Interviewer: The target is the ArnR1-like winged helix-turn-helix domain-containing protein from Ignisphaera aggregans.

Target sequence: MNRKRNKLLIVMDILETLSRESIAPTRLAIHVNMPYDRLINILRELESKGLIKIVDGSHSRSVVLTDKGLKLLEELRRIKNILSEYGLL

Starting binder: SEVEEAERAAARLASAAFPLLRFIRMAVAAGLDVHDKDVKKLFKKLFKKLEKLLEEEVESVGNPKGLKKAVKKFKKYKKKADKILDD

Modelled complex:
Amino acid sequence: MNRKRNKLLIVMDILETLSRESIAPTRLAIHVNMPYDRLINILRELESKGLIKIVDGSHSRSVVLTDKGLKLLEELRRIKNILSEYGLL
Amino acid sequence: SEVEEAERAAARLASAAFPLLRFIRMAVAAGLDVHDKDVKKLFKKLFKKLEKLLEEEVESVGNPKGLKKAVKKFKKYKKKADKILDD
């Protein structure tokens, strides 16, 4: 059975990756184990909400975490730590 | 004592409901869709799990004053979260 990842957990994976480095969308798709077409749709949604930014350089595209995205990530980490304490994750 | 341990565990369980409620509010403010079927189901499942753990503490030691306080606090936060998720 192929388990569908919860969208919240997917968003958390994306934000955690971006907190460590800015990254090309193609490389990000590999890191979070997701087809590129699915990832790019999620990234556009997150960008529309101001959580990330897709930056076009002359040779490559990169994805960066915004201040708003970092604040959301910090709260997700807090929730994850609490839920892990009670065996919910 | 077993009663004191259960009351501490219940207080922690009840207090864990507040960060969940706070995150739901922050997610709404950030424009995340908390009414998405999978997201809503996740939060409902998490609150249900916490409620079950809290009920297990009540079953183990009865309903002393500290447990009653924790149950009331948990129900308050769960009600607020459900209002947002079901809106």

Designer: Every structure and binding effect here is a computed prediction, not a measurement.

Interviewer: The first trial is F23V+A30E, in the binder's first helix. F23 rests against target L8, L72, E75, L76 and I79, while A30 grazes target K49, L51 and K68. Is this predicted to bind better or worse than the starting design?

Designer: Worse, by prediction, with no reliable placement of the binder. Valine may underfill that largely hydrophobic patch, or glutamate may suit its surroundings poorly; the pair can't be separated.

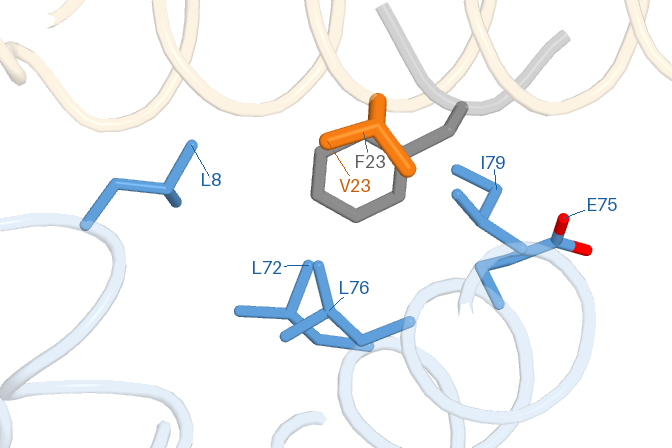
F23V beside target L8, L72, E75, L76 and I79, with the old side chain gray, the new one orange and target residues blue. The close-ups each come from a single predicted structure, whose polar contacts are dashed; only those that persist from model to model count as bonds in the text.

Interviewer: Does P19A tend to improve or spoil predicted binding? This first-helix proline touches target I82.

Designer: It improves predicted binding and becomes the incumbent. A19 meets target R78, and binder A30, L32 and V39 gain target L51, V11 and L8, respectively. Alanine restores the backbone hydrogen-bond donor that proline lacks, probably letting the helix sit more naturally.

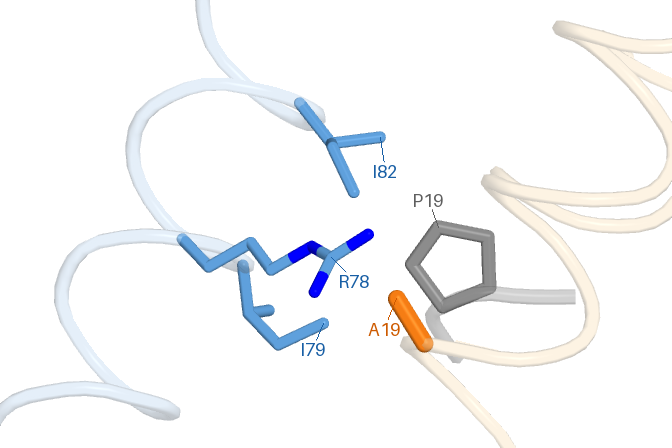
P19A near target R78, I79 and I82.

Interviewer: Can you tell me whether S15L+A27Q+L46Q improves or worsens modelled binding? S15 brushes target R78, A27 has no lasting contact, and L46, in the second helix, touches target I82, L83, Y86 and L88.

Designer: It worsens it in the prediction. The binder repositions, L15 finds no partner, and Q27 meets target L8. Q46 keeps target L88 and hydrogen-bonds to L89's backbone. Lost hydrophobic coverage may matter, but no single mutation can be blamed.

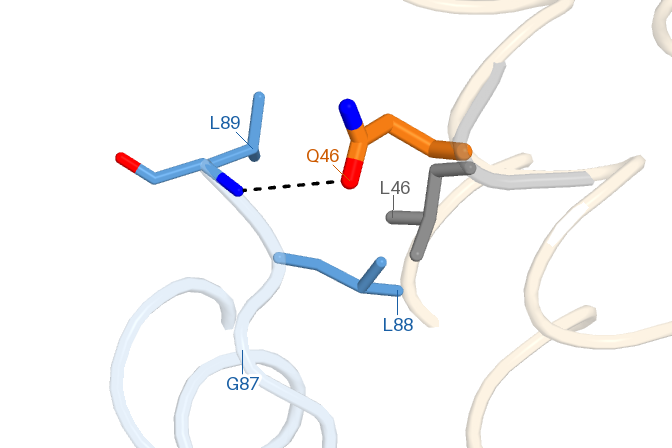
L46Q near target G87, L88 and L89, with the old binder overlaid on the new pose.

Interviewer: M26, A30 and K49 touch target E75, L51 and Y86, respectively. Is weaker binding predicted for M26I+A30L+K49Q?

Designer: No, better binding is expected, and all three carry forward. The binder settles differently, with I26 against target L72 and L76, L30 against V11, and Q49 against L88. Binder R22 also moves away from the like-charged target R78. Better hydrophobic fit and less repulsion plausibly help, though the credit is shared.

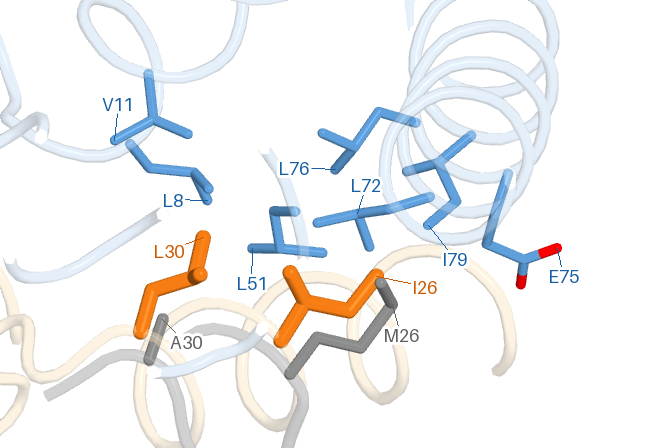
A30L and M26I near target L8, V11, L72 and L76, with the old binder overlaid on the new pose.

Interviewer: L46 now leans on target L88. Assuming L46I were built, would it be expected to beat the incumbent?

Designer: Probably not; it is predicted to fall far short. I46 only skims target L88, and binder A19, L20 and F23 lose target I82, L83 and L89, respectively. Branching next to the backbone may make isoleucine awkward here, unsettling the wider fit.

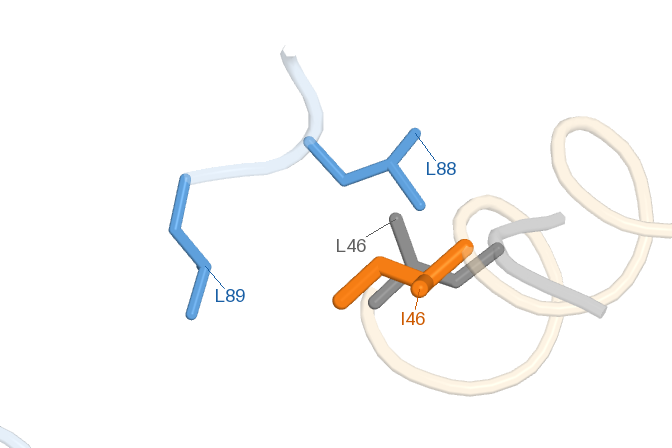
L46I beside target L88 and L89.

Interviewer: Is R12E expected to bind better or worse? R12, in the first helix, lightly touches target Y86.

Designer: Worse, as modelled. E12 brushes the same tyrosine, so contacts don't explain it. The charge reversal might matter.

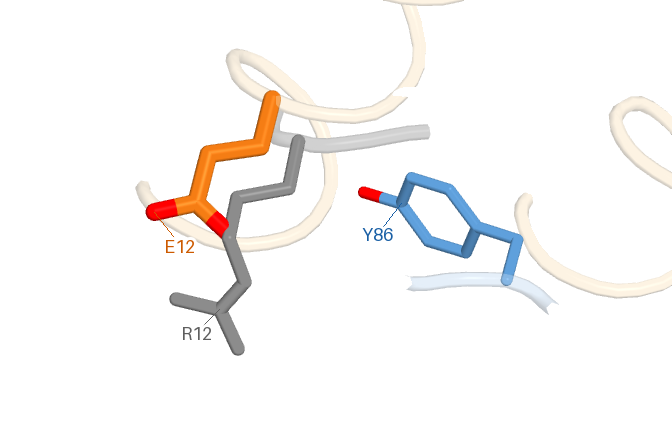
R12E near target Y86.

Interviewer: Does L46Q alone, replacing the leucine against target L88, tend to improve or spoil predicted binding?

Designer: It improves computed binding, giving a new incumbent. Q46 keeps target L88, while binder A19 gains target L83 and I26 gains E75. Glutamine's flexible stem and polar tip may suit the target's chain end. Its earlier loss came with other mutations, on a different incumbent.

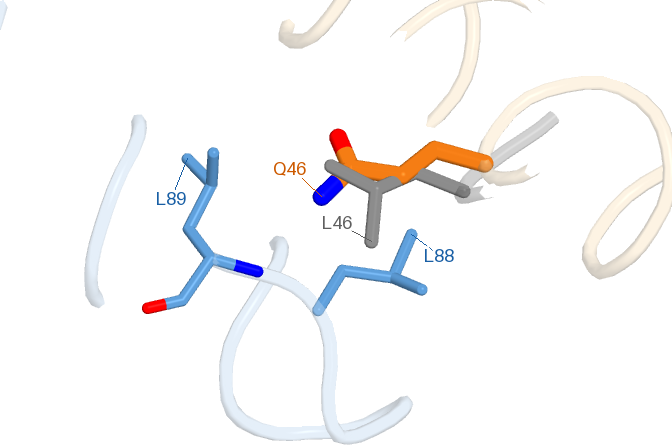
L46Q beside target L88 and L89.

Interviewer: L13, in the first helix, lies against target Y86. Does L13F improve or worsen computed binding?

Designer: It worsens the predicted binding. F13 still meets that tyrosine, so the ring adds no partner, and may simply fit less well than leucine.

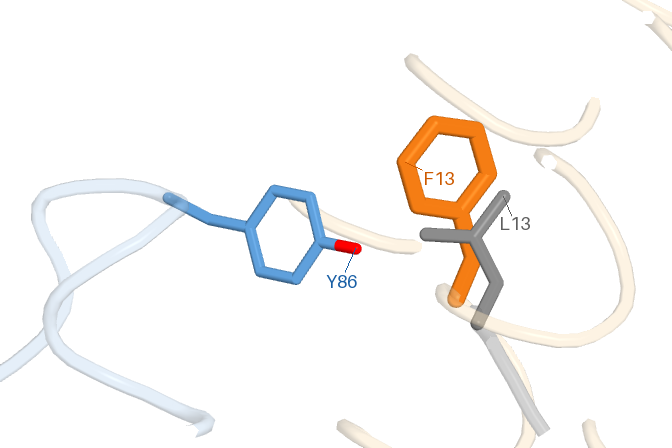
L13F beside target Y86.

Interviewer: Would weaker binding be expected from A27M+Q46L+E51M? A27 grazes target L8, Q46 touches target L88, and E51, in the second helix, has no regular partner.

Designer: Yes, much weaker binding is predicted. M27 reaches target L8, L46 keeps L88, and M51 stays unengaged, but binder A19, F23 and L30 lose target L83, L89 and V11, respectively. Undoing the helpful glutamine probably contributes, though the other mutations may too.

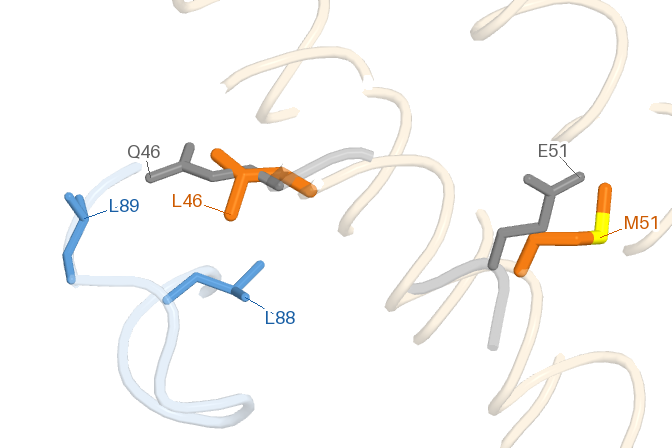
Q46L and E51M, with target L88 and L89.

Interviewer: Assuming A27V were built, changing only that alanine near target L8, would it be expected to beat the incumbent?

Designer: Probably not; they are predicted to be about even, so alanine stays. Valine still only brushes target L8, which may explain the indifference, although binder L32 gains target K7 and L8.

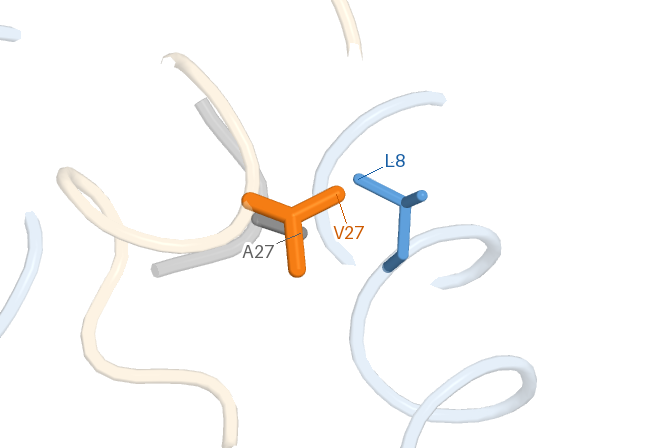
A27V near target L8.

Interviewer: Back to the leucine against target Y86: is L13S predicted to bind better or worse?

Designer: Worse, by prediction. Backbone hydrogen bonds to target Y86 appear at binder positions 12 and 13, but the side-chain packing at 13 goes, and A19 loses target I79. With phenylalanine also losing, leucine's size and shape seem to matter.

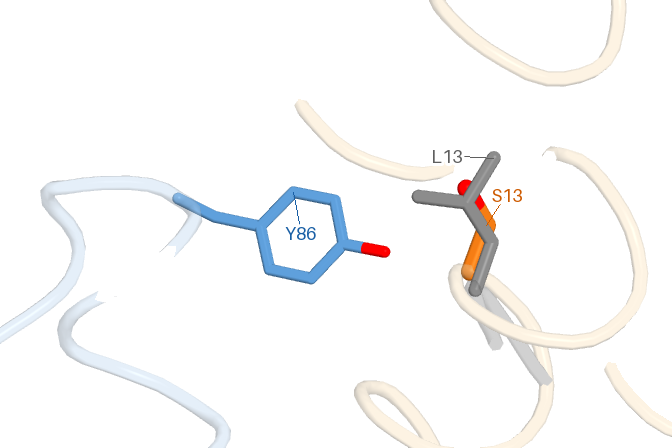
L13S beside target Y86.

Interviewer: L50, in the second helix, touches target Y86 and L88. Does L50I tend to improve or spoil predicted binding?

Designer: It tends to spoil it in the model. I50 keeps target L88 but loses Y86, and binder L30 loses target V11. Leucine's shape apparently bridges the two residues better.

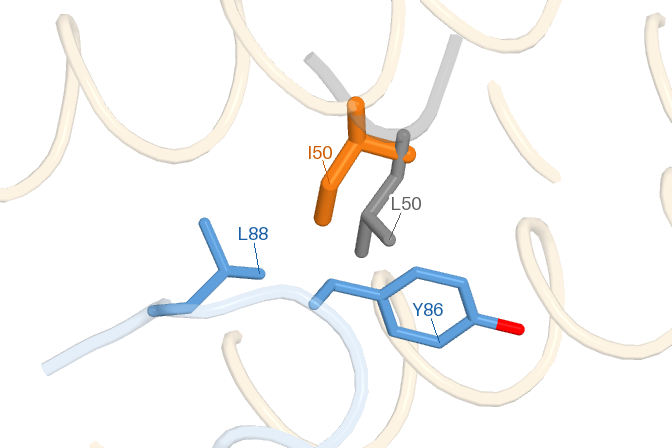
L50I beside target Y86 and L88.

Interviewer: Can you tell me whether L13Y+Q46A+L50H improves or worsens computed binding? L13 meets target Y86, Q46 meets L88, and L50 meets both.

Designer: It worsens modelled binding, and the binder shifts. Y13 only grazes target Y86, A46 skims L83 and L88, and H50 keeps just Y86. Together they probably loosen the hold on the target's C-terminal end.

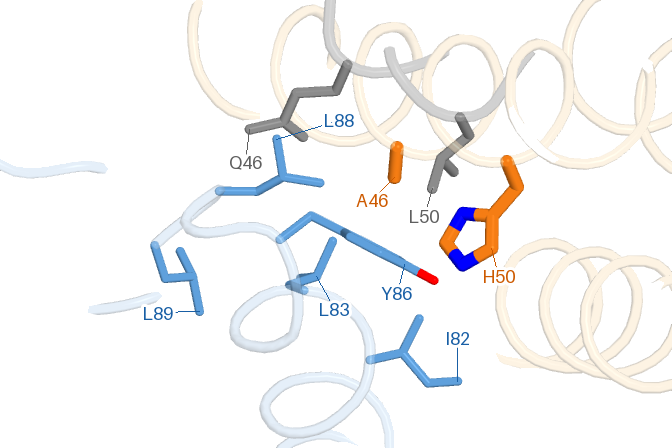
L50H and Q46A near target L83, Y86 and L88.

Interviewer: L32, in the loop after the first helix, brushes target N6 and K7. Is weaker binding predicted for L32F?

Designer: No, comparable binding is expected, and leucine stays. F32 nestles against target K7 and L8, but binder L30 loses target V11, perhaps cancelling the gain.

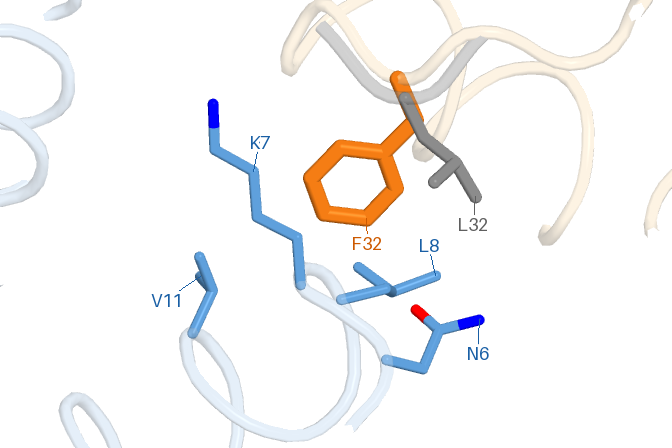
L32F near target N6, K7, L8 and V11.

Interviewer: Assuming F23L+F43H were built, would it be expected to beat the incumbent? F23 now touches target L8, L76, I79 and L89; F43, in the second helix, has no lasting contact.

Designer: Most likely yes, by prediction, and both carry forward. L23 keeps target L8 and I79, while H43 stays unengaged. Binder L30 loses target V11, but L32 gains K7 and L8, and Q46 hydrogen-bonds to target L88's backbone. Leucine, between phenylalanine and valine in size, may allow closer seating, though neither mutation is isolated.

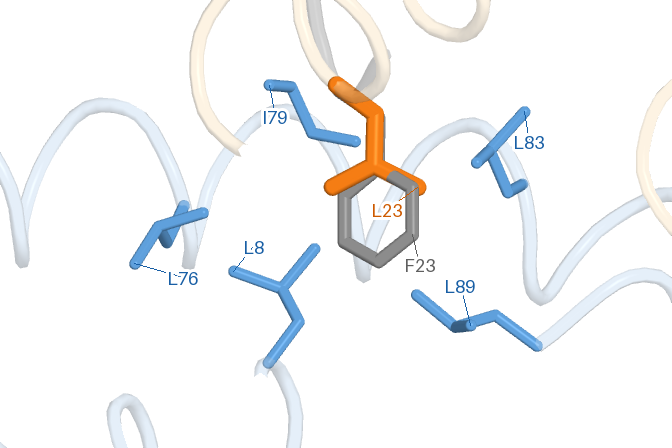
F23L near target L8, L76, I79, L83 and L89.

Interviewer: Is L32I+D36E+K78Q expected to bind better or worse? In the binder's loop, L32 touches target K7 and L8, and D36 grazes K4. Binder K78, in the third helix, has no partner.

Designer: Far worse, by prediction. I32 keeps its partners, and E36 and Q78 have none. Yet binder Q46 and Q49 both lose target L88, hydrogen bond included. That probably hurts, but the local contacts don't explain why it happens.

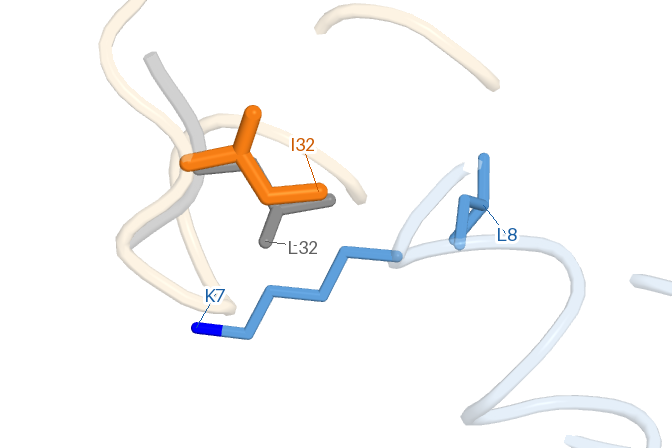
L32I beside target K7 and L8.

Interviewer: Does L42K tend to improve or spoil modelled binding? This second-helix leucine has no consistent target contact.

Designer: It seems to do neither in the prediction, so leucine stays. Lysine is equally unengaged, which probably explains why the charge is tolerated.

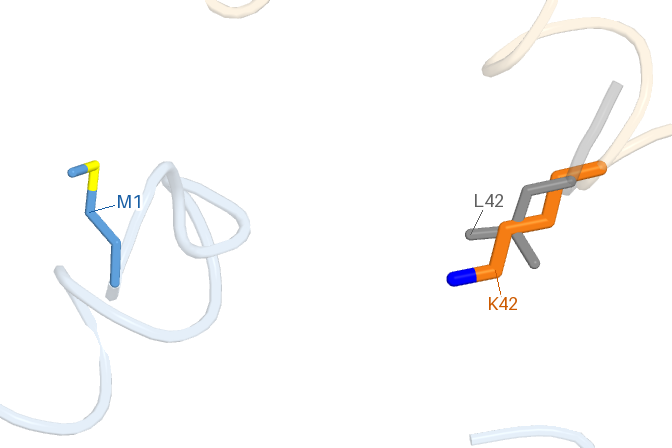
L42K near target M1.

Interviewer: Does R22Y+Q46F+Q49V improve or worsen computed binding? R22 forms a salt bridge with target E75. Q46 and Q49 both touch target L88, and hydrogen-bond to the backbones of L88 and Y86, respectively.

Designer: It greatly worsens predicted binding, leaving no trustworthy arrangement of the complex. Tyrosine cannot form the salt bridge, and phenylalanine and valine lack hydrogen-bonding side chains. Losing these polar anchors together is the likely cause.

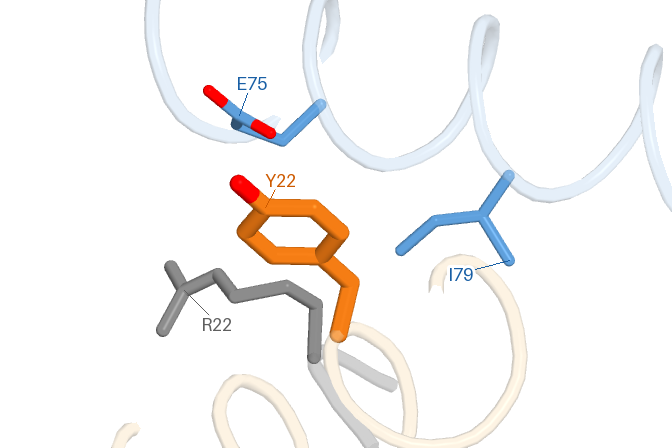
R22Y near target E75 and I79.

Interviewer: Would weaker binding be expected from K45R? This second-helix lysine makes no sustained target contact.

Designer: No, similar binding is predicted, and the incumbent stands. Arginine keeps the charge and also stays clear of the target, so presumably little changes.

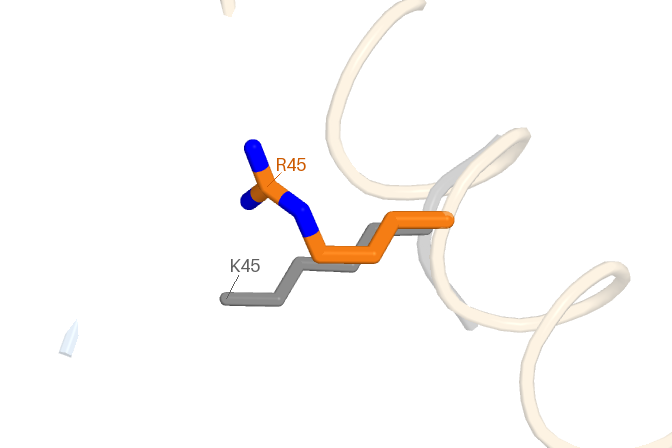
K45R, with no target residue close enough to draw.

Interviewer: Which design is best overall?

Designer: The one carrying P19A, F23L, M26I, A30L, F43H, L46Q and K49Q. It is predicted to bind far better than the start, with a confidently modelled interface.

Its sequence: SEVEEAERAAARLASAAFALLRLIRIAVALGLDVHDKDVKKLHKKQFKQLEKLLEEEVESVGNPKGLKKAVKKFKKYKKKADKILDD

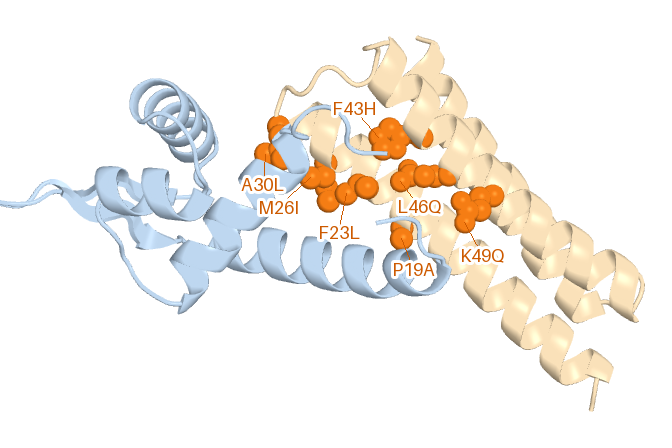
The final complex, with the target pale blue, the binder pale orange and side chains that differ from the start as orange spheres.

Interviewer: What does this target want from a binder?

Designer: The predictions favor a hydrophobic helical face with well-placed polar anchors. On the binder's first helix, small A19 fits against target I79, I82 and L83, with L20 also on L83. Medium-sized L23 covers target L8 and I79, I26 covers L72, E75 and L76, and loop residue L32 meets K7 and L8. Binder L13, A16, L50 and L53 surround target Y86, with leucine preferred at 13 and 50.

The polar anchors are binder R22, paired with target E75, and Q46 and Q49, which lean on target L88 and hydrogen-bond to the nearby backbone. Binder positions 27, 32, 42 and 45 tolerate some change.

The predictions argue against proline at 19, glutamate at 12, serine or phenylalanine at 13, isoleucine at 46 or 50, and trading the polar anchors together for hydrophobic side chains.